# Reading a Two-Helix Binder Against a VOC Domain Protein

The surface covered by this binder is mostly one helical face of the target, greasy along its middle and dotted with charge. Strands and loops border it. The target is a bacterial VOC domain-containing protein, and the chain shown may be only one domain of it. The binder is a 68-residue miniprotein that lays two helices across this face.

Target sequence: MIQRQIVQNAYVVNDVFQSALRMVDLIGAGPFFVLEHIALSECLYRGKQVHFDHTSAYGQCGPIMIELVQQNNDAPSAFRDMYAPGEEGLHHVASFVDDFDAEVARYAALGFEAANLATTTGGTRFAYIDTTSLLGHMVEFYEDDQGVRDFYAMVAAAAVDWDGSDPVRVLG

Starting binder sequence: MKKRFYSFEELFVDALIEEFSRPNPSPKQREIFKEIMMSSKKNVEDNKEAQEILDRFIDKFRDDDDDD

Backbone model:
Amino acid sequence: MIQRQIVQNAYVVNDVFQSALRMVDLIGAGPFFVLEHIALSECLYRGKQVHFDHTSAYGQCGPIMIELVQQNNDAPSAFRDMYAPGEEGLHHVASFVDDFDAEVARYAALGFEAANLATTTGGTRFAYIDTTSLLGHMVEFYEDDQGVRDFYAMVAAAAVDWDGSDPVRVLG
Amino acid sequence: MKKRFYSFEELFVDALIEEFSRPNPSPKQREIFKEIMMSSKKNVEDNKEAQEILDRFIDKFRDDDDDD
């Protein structure tokens, strides 16, 4: 049995800074790292090219990284499939996969379409699979890439013995 | 120092250096950050700018355990 190890929970939010501070206060997640206007070399929404502009904050909470996603533009997206502008909520859980194309095809064979397929400017592919009819939320996975794993490791390391100082840190 | 980055690798290396430079890392944090730095050095081998940034920072810590 191959277990899809869940490493991230993610929420659609209106303002990553306010939401990060609330997560710090509520469950002690953090510190949060903010990447503004994350660039993508490719982004498909249900097979059609879109320009998706988003800002995310990432903060560790125990064994799970919390992602907060703020969509900046009006493009169709996996996030707007679930939440209108102004709405917030749990959107996806995420894992790494060894064979990205096989995992996309596996979900498609089970009847679950990818709402977004995208590639970072660094070449890492990721997908949001629309599992909402069964799970109430989507499933994300990334092509397993040491650079992305190193980012996860840095976010987790910043939480080790963290005293709550500088809880929201903008990168770049 | 703010720099317009062309890749995630450069952005990540700069962030890693900034985080490790914060005061008073715990011994556990320091050990984990060292491991991430060594992994990042391998991952950025095709990005000369990111390599140079990271190499200069790693050299600052090469003598941490030297006392004589």

In the starting model, binder helix 1 set F8, L11, F12, A15 and L16 against a nonpolar patch that included the target's L35, F151, M154 and L171. Near its end, E19 formed a salt bridge with the target's R169. In the loop that followed, R22 paired with the target's D166 and S26 hydrogen-bonded to D161. Binder helix 2 ran past the target's V160, A157 and A153, then reached D150 and Q146 through S39 and N43.

Every structure here is a computed model, and every shift in binding is a forecast, not a laboratory result. Each variant was compared with the baseline, the best design up to that point, and replaced it only if predicted to bind better.

## 1. M1→S and N43→T

M1, at the binder's flexible start, had no steady contact with the target. N43, on helix 2, rested against the target's Q146 and hydrogen-bonded to D150.

Following M1→S and N43→T, the binder–target complex was predicted to show improved binding, so both edits entered the baseline. T43 kept the hydrogen bond to D150 and now lay against G147. Threonine's small side chain, part polar and part nonpolar, probably suited this spot.

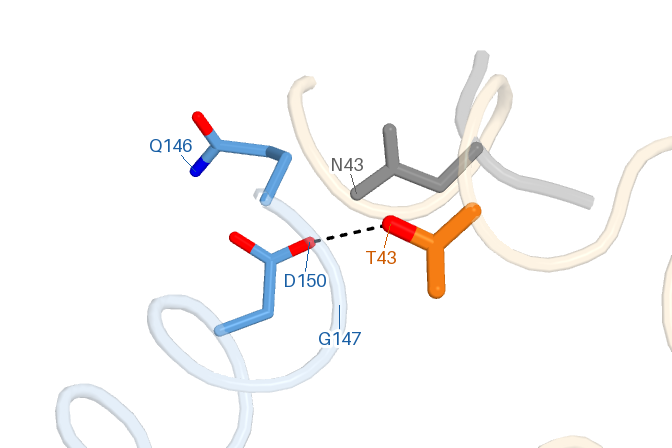
N43→T beside the target's Q146, G147 and D150, with the old side chain in gray, the new one in orange and the target's residues in blue. Throughout, dashed lines are the polar contacts of just the one model drawn; some don't hold up in repeat predictions, and the text doesn't count them.

## 2. F8→N, F12→M and E19→I

All three sites were on helix 1. F8 covered the target's F151, F12 touched D150, F151 and M154, and E19 packed on F33 and R169 while holding its salt bridge to R169.

With the baseline as reference, the predicted affinity of the binder for the target decreased sharply, and the baseline stood. The model gave no trustworthy placement, so new contacts cannot be read. Isoleucine cannot form a salt bridge, which may have contributed, but the three effects cannot be separated.

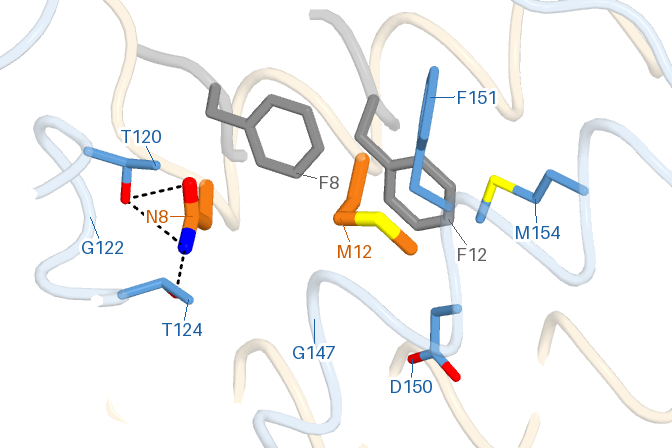
F8→N and F12→M near the target's G147, D150, F151 and M154.

## 3. K28→Q, I36→F and S39→G

These edits fell on helix 2. K28 lay against the target's V160, I36 against A153 and M154, and S39 hydrogen-bonded to Q146 and D150.

The verdict on this variant was strongly destabilizing for predicted binding, and it was set aside. No reliable pose emerged. Glycine has no side chain with which to replace serine's hydrogen bonds, a likely part of the loss, though the other two edits may have mattered as much.

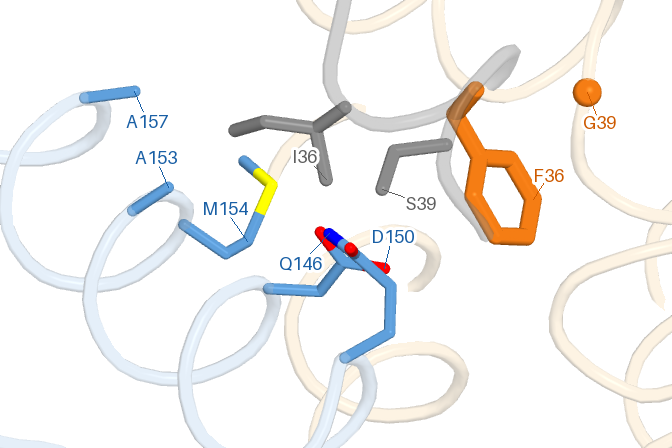
I36→F and S39→G near the target's Q146, D150, A153 and M154.

## 4. A15→V, E19→N and K28→F

A15 sat on helix 1 against the target's M154 and L171. E19 again bridged to R169, and K28 covered V160 from helix 2.

Following these edits, the complex was predicted to show severely impaired binding, leaving the baseline unchanged. The new arrangement could not be placed dependably. Asparagine is uncharged and cannot keep the salt bridge to R169, which may explain part of the drop.

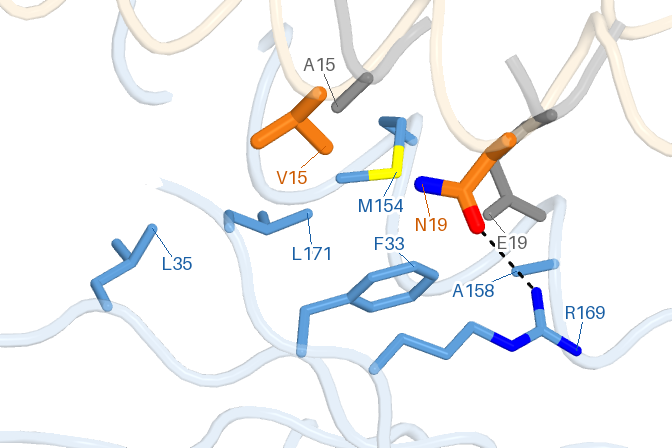
A15→V and E19→N around the target's F33, M154, R169 and L171.

## 5. L11→M and I36→V

L11, on helix 1, only grazed the target's L35, L171 and G172. I36, on helix 2, packed against A153 and M154.

Relative to the baseline, the binder's predicted affinity for the target increased, and both edits were carried forward. M11 now made fuller contact with L35 and L171, while V36 kept A153 but gave up M154. Methionine's long, flexible side chain may have filled the first site better; the share owed to valine is unknown.

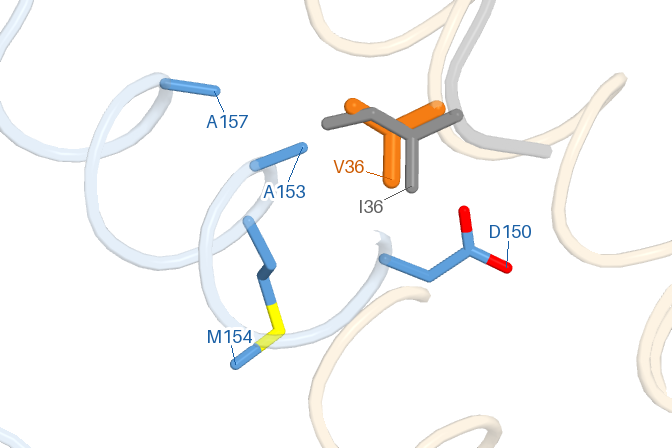
I36→V beside the target's A153, M154 and A157.

## 6. I32→F and V36→M

Both positions were on helix 2, facing the target's small alanines: I32 touched A157, and V36 touched A153.

The change was judged strongly destabilizing for predicted binding and was not kept. F32 reached V160 as well as A157, and M36 regained M154, yet the unedited S39 lost its hydrogen bonds to Q146 and D150. The larger side chains may have crowded the helix away from its polar partners.

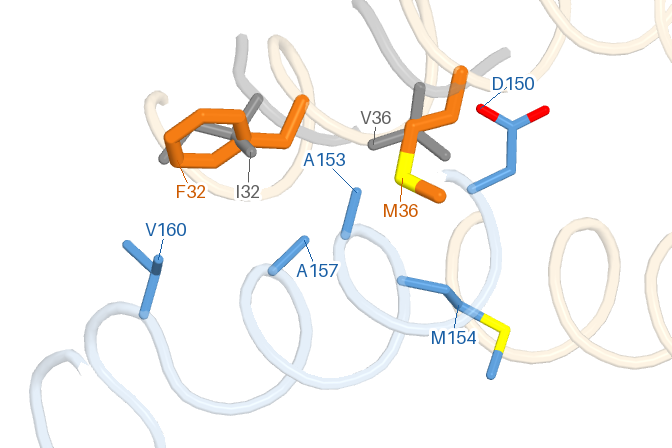
I32→F and V36→M facing the target's A153, M154, A157 and V160.

## 7. F5→R, V13→T and K28→A

F5, early in helix 1, packed on the target's G172. V13, on the same helix, had no steady contact, and K28 lay against V160 from helix 2.

Following this triple edit, the complex was predicted to show impaired binding, and the baseline was retained. R5 found no lasting partner, T13 stayed out of contact, and A28 merely brushed V160. Alanine's shorter side chain offers less surface to V160, a possible reason for the decline.

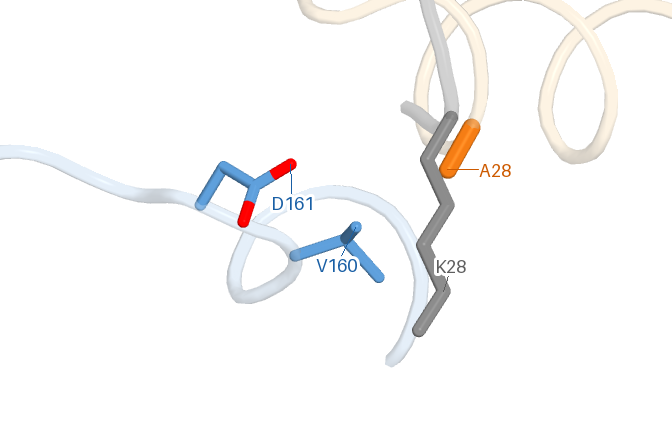
K28→A near the target's V160 and D161.

## 8. R22→Q and Q29→M

R22, in the loop between the helices, formed a salt bridge with the target's D166 while lying against the like-charged R169. Q29, on helix 2, packed on V160 and hydrogen-bonded to the backbone of A157, A158 and V160.

The binder's affinity for the target, measured against the baseline, was predicted to decrease greatly; the variant was dropped. Its pose was too uncertain to interpret. Glutamine lacks the charge for a salt bridge and methionine is a poor hydrogen-bonding substitute, so either loss could have contributed.

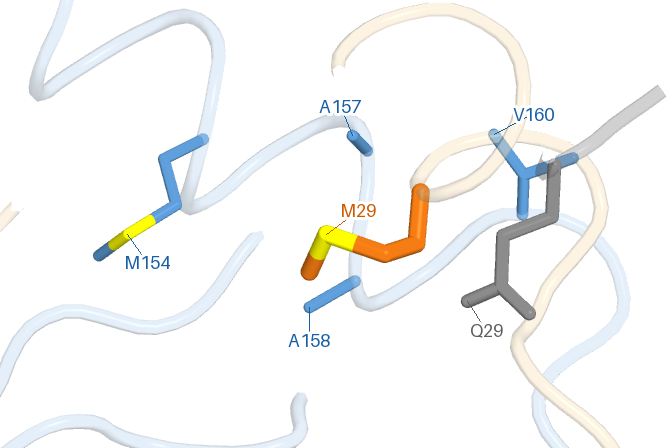
Q29→M, laid onto the earlier design's pose, near the target's M154, A157, A158 and V160.

## 9. F5→R and E45→A

F5 still packed on the target's G172 from helix 1. E45, in a binder loop, had no steady contact.

The verdict was neutral for predicted binding, so the baseline stayed as it was. Neither R5 nor A45 settled against the target. The contact between F5 and G172 therefore seems to have contributed little, unless the two edits offset one another.

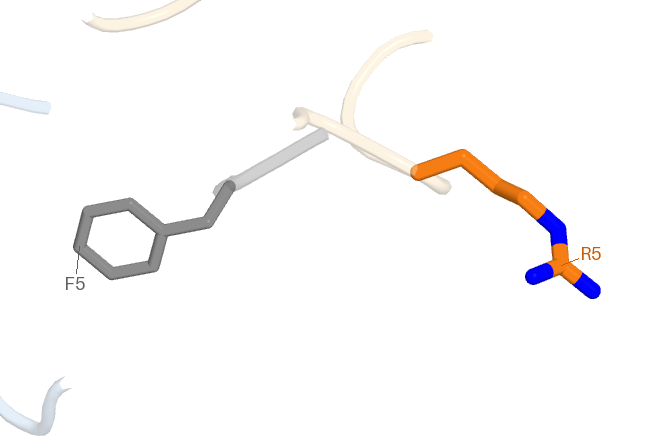
F5→R with the old binder laid onto the new pose, where no target residue is close enough to be drawn.

## 10. F5→R, Q29→R and I32→A

F5 touched G172. On helix 2, Q29 packed on V160 and hydrogen-bonded to the backbone of A157, A158 and V160, while I32 lay on A157.

Following the three edits, the binder–target complex was predicted to show improved binding, and all three joined the baseline. R5 again made no steady contact. R29 packed on A158 and V160 and hydrogen-bonded to the backbone of V160 and D161; A32 still met A157. Arginine's positive charge near acidic D161 may have helped, but the gain cannot be assigned to one edit.

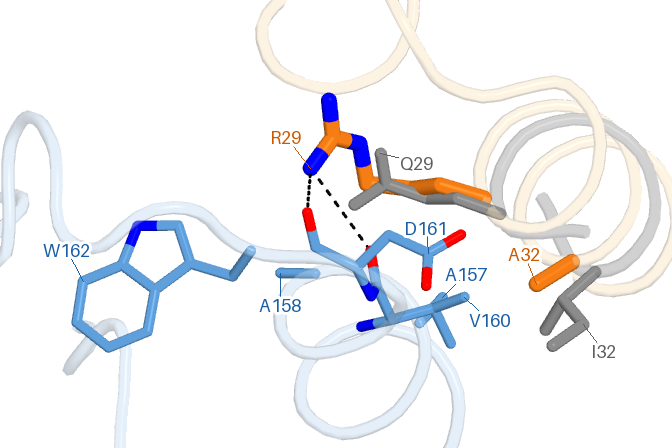
Q29→R and I32→A near the target's A157, A158, V160 and D161.

## 11. F12→R, E19→Q and R29→W

F12 covered the target's D150, F151 and M154 from helix 1, and E19 held R169. R29, on helix 2, packed on A158 and V160 and hydrogen-bonded to the backbone of V160 and D161.

Predicted affinity for the target fell steeply against the baseline, which was kept. The model could not settle on a pose. Placing a charged arginine against nonpolar F151 and M154 was probably unfavorable, and neutral glutamine could not maintain the salt bridge to R169.

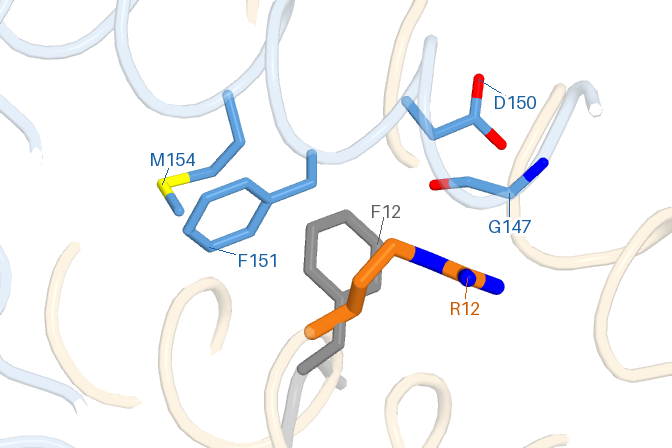
F12→R near the target's G147, D150, F151 and M154.

## 12. F12→M, A15→L and S40→D

On helix 1, F12 touched D150, F151 and M154, while A15 met M154 and L171. S40, on helix 2, barely reached the target's D150.

The variant was classed as strongly destabilizing for predicted binding and went no further. The binder shifted: L15 spread over F33, F151, M154 and L171, but E19 lost its packing on F33 and R169. D40 came to lie on Q146 and D150. Two negative charges close together, D40 and the target's D150, would be expected to repel.

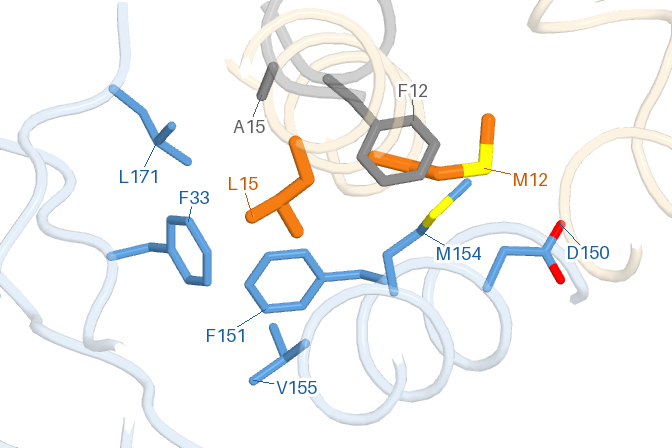
F12→M and A15→L against the target's F33, D150, F151, M154 and L171.

## 13. A15→L, L16→F and R29→E

A15 packed on M154 and L171, and its helix 1 neighbor L16 on M154. R29, on helix 2, held A158, V160 and the backbone of V160 and D161.

Following these edits, the complex was predicted to show impaired binding, and the baseline held. The pose moved again. L15 gained wide nonpolar contact, but F16 only skimmed M154, E29 hardly touched V160 and D161, and E19 no longer packed on R169. Glutamate's negative charge probably fits poorly beside acidic D161.

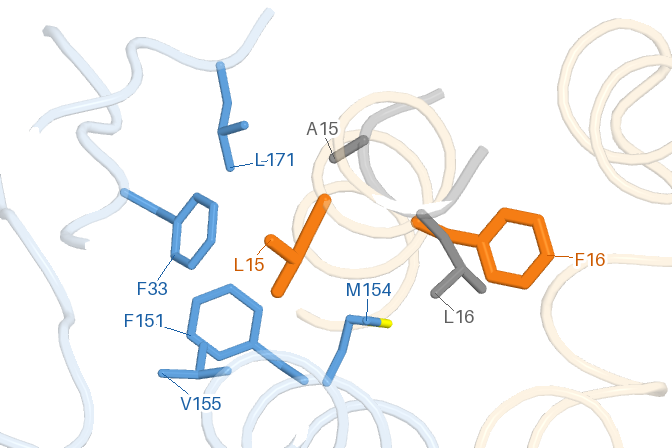
A15→L and L16→F around the target's F33, F151, M154, V155 and L171.

## 14. R29→A and S39→G

Both edits were on helix 2. R29 packed on A158 and V160 and hydrogen-bonded to the backbone of V160 and D161; S39 hydrogen-bonded to the side of the site formed by Q146 and D150.

Affinity was predicted to decrease relative to the baseline, so neither edit was adopted. A29 kept only V160, and G39 just grazed D150. Both replacements lack a polar side chain, and the lost hydrogen bonds offer a plausible explanation.

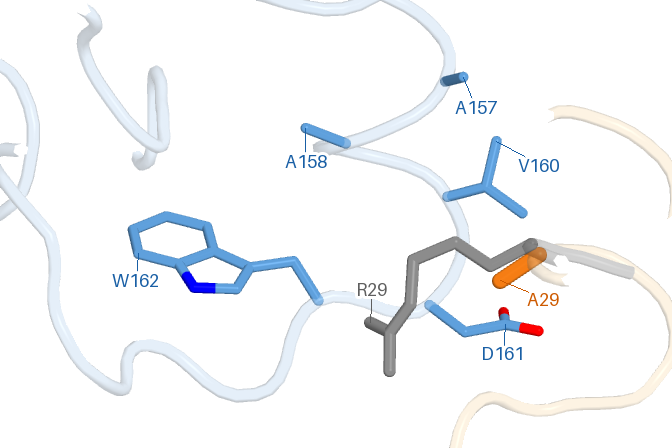
R29→A near the target's A157, A158, V160 and D161.

## 15. Y6→F and E19→R

Y6 packed on the target's G172 near the start of helix 1. E19, farther along, packed on F33 and R169 and formed the salt bridge to R169.

This change was rated strongly destabilizing for predicted binding, and the baseline remained. No dependable pose was available. R19 would put a positive charge where the target already presents R169, so repulsion is a likely contributor.

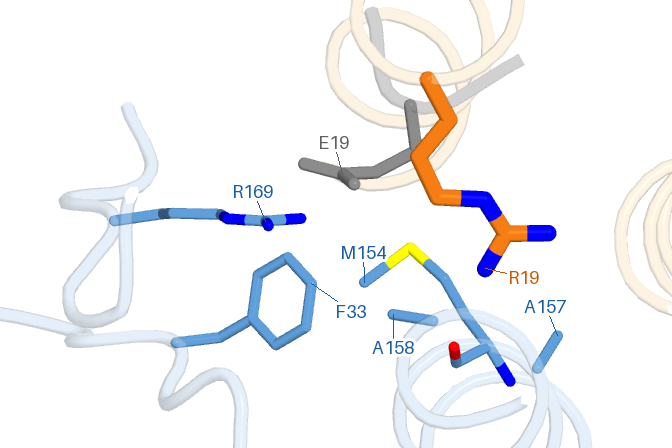
E19→R, laid onto the earlier design's pose, near the target's F33, A158 and R169.

## 16. K2→Q, K28→L and V36→L

K2, at the start of helix 1, barely met G172. On helix 2, K28 lightly touched V160 and D161, and V36 packed on A153 and M154.

Following the three edits, the complex was predicted to show impaired binding; they were not retained. Q2 lost its slight contact, L28 was no closer than lysine had been, and L36 added D150. Meanwhile R29 lost its hydrogen bonds to the backbone of V160 and D161, and Y6 lost G172. Those losses may have outweighed leucine's extra reach.

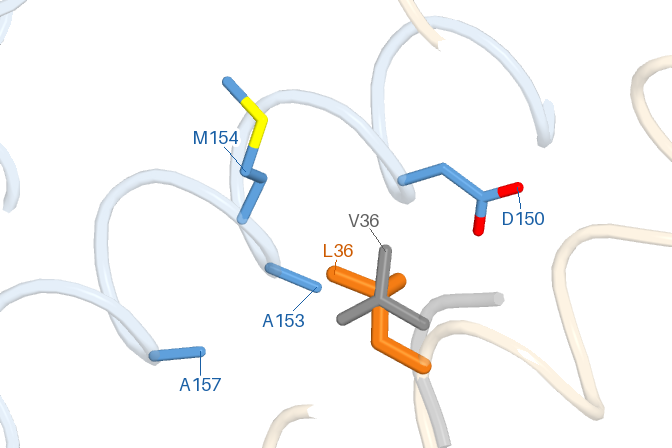
V36→L near the target's D150, A153, M154 and A157.

## 17. E10→K, F12→L and R29→Q

E10, on helix 1, had no steady contact. F12 covered D150, F151 and M154, and R29 held A158, V160 and the nearby backbone.

Predicted affinity for the target was maintained at about the baseline's level, so the baseline was not replaced. K10 remained free of the target. L12 kept D150 and F151 but not M154, while Q29 packed on V160 and hydrogen-bonded to the backbone of A157, A158 and V160. Both glutamine and arginine can supply polar contacts here, which may account for the small net effect.

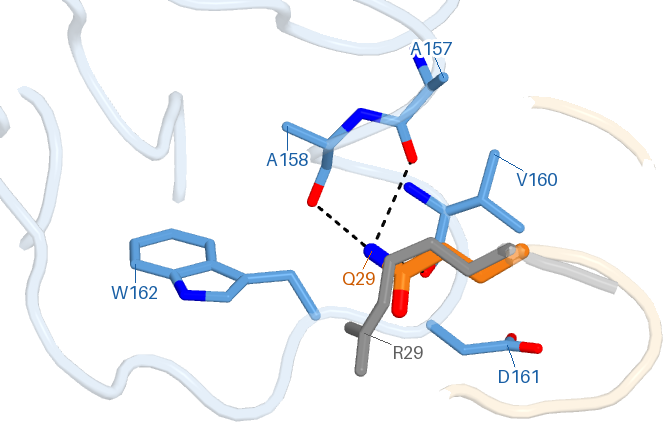
R29→Q near the target's A157, A158, V160 and D161.

## 18. R4→G, F12→L and S40→L

R4, on helix 1, made no steady contact. F12 lay on D150, F151 and M154, and S40, on helix 2, scarcely touched D150.

The verdict was stabilizing for predicted binding, and the three edits became part of the baseline. G4 brushed T121 and G122, L12 held all three of F12's partners, and L40 packed on D150. Elsewhere, S1 formed a backbone-to-backbone hydrogen bond with T121, and R5 packed on G122. Leucine's added nonpolar surface at position 40 may have helped, but the edits were not tested separately.

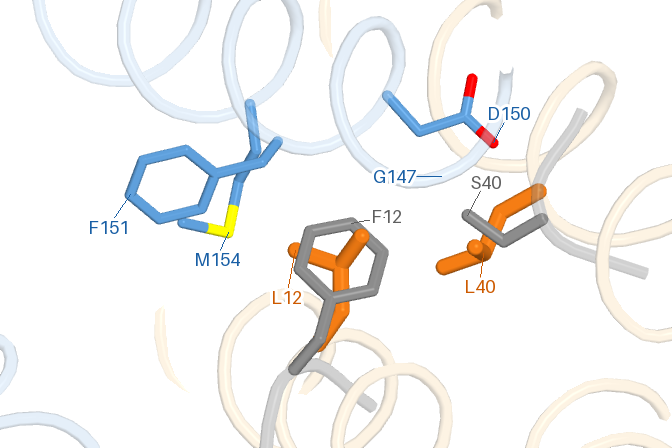
F12→L and S40→L near the target's G147, D150, F151 and M154.

This last variant was the best design overall, with predicted binding far better than that of the starting binder.

Final binder sequence: SKKGRYSFEEMLVDALIEEFSRPNPSPKRREAFKEVMMSLKKTVEDNKEAQEILDRFIDKFRDDDDDD

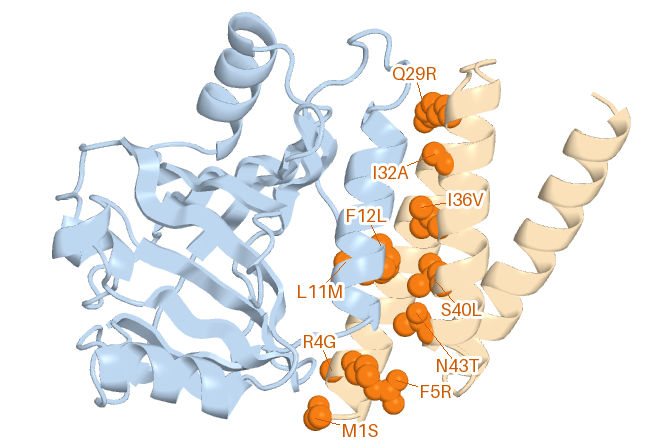
The whole final complex, with the target in pale blue, the binder in pale orange and the side chains that differ from the start shown as orange spheres.

## What this target wants from a binder

The predictions favor a nonpolar stripe on helix 1, facing the target's L35, F151, M154 and L171. Methionine at 11 and leucine at 12 both appeared in improved variants. Arginine or methionine at 12 appeared only in poor ones. Position 15 is best left as alanine: valine and leucine there accompanied losses, even when leucine gained contacts.

At the end of that helix, the predictions favor glutamate at 19, opposite the target's R169. Every replacement tried, whether nonpolar, neutral or positive, came with a large predicted loss, though always alongside other edits. R22, facing D166, also looks worth keeping, on thinner evidence.

On helix 2, small side chains appear to suit the target's A153 and A157: valine at 36 and alanine at 32 were in improved variants, while bulkier choices at these sites accompanied losses. Position 29 favors a side chain that can hydrogen-bond to the backbone around V160. Arginine and glutamine served; alanine, glutamate, methionine and tryptophan did not. Lysine at 28 was never replaced without a predicted loss.

Near the target's Q146 and D150, serine at 39 and threonine at 43 keep useful hydrogen bonds, and leucine at 40 is favored over aspartate, whose charge matches that of D150. Position 5, at the edge, tolerates arginine. Most edits were tested in company, so these are preferences for the next design to test, not settled rules.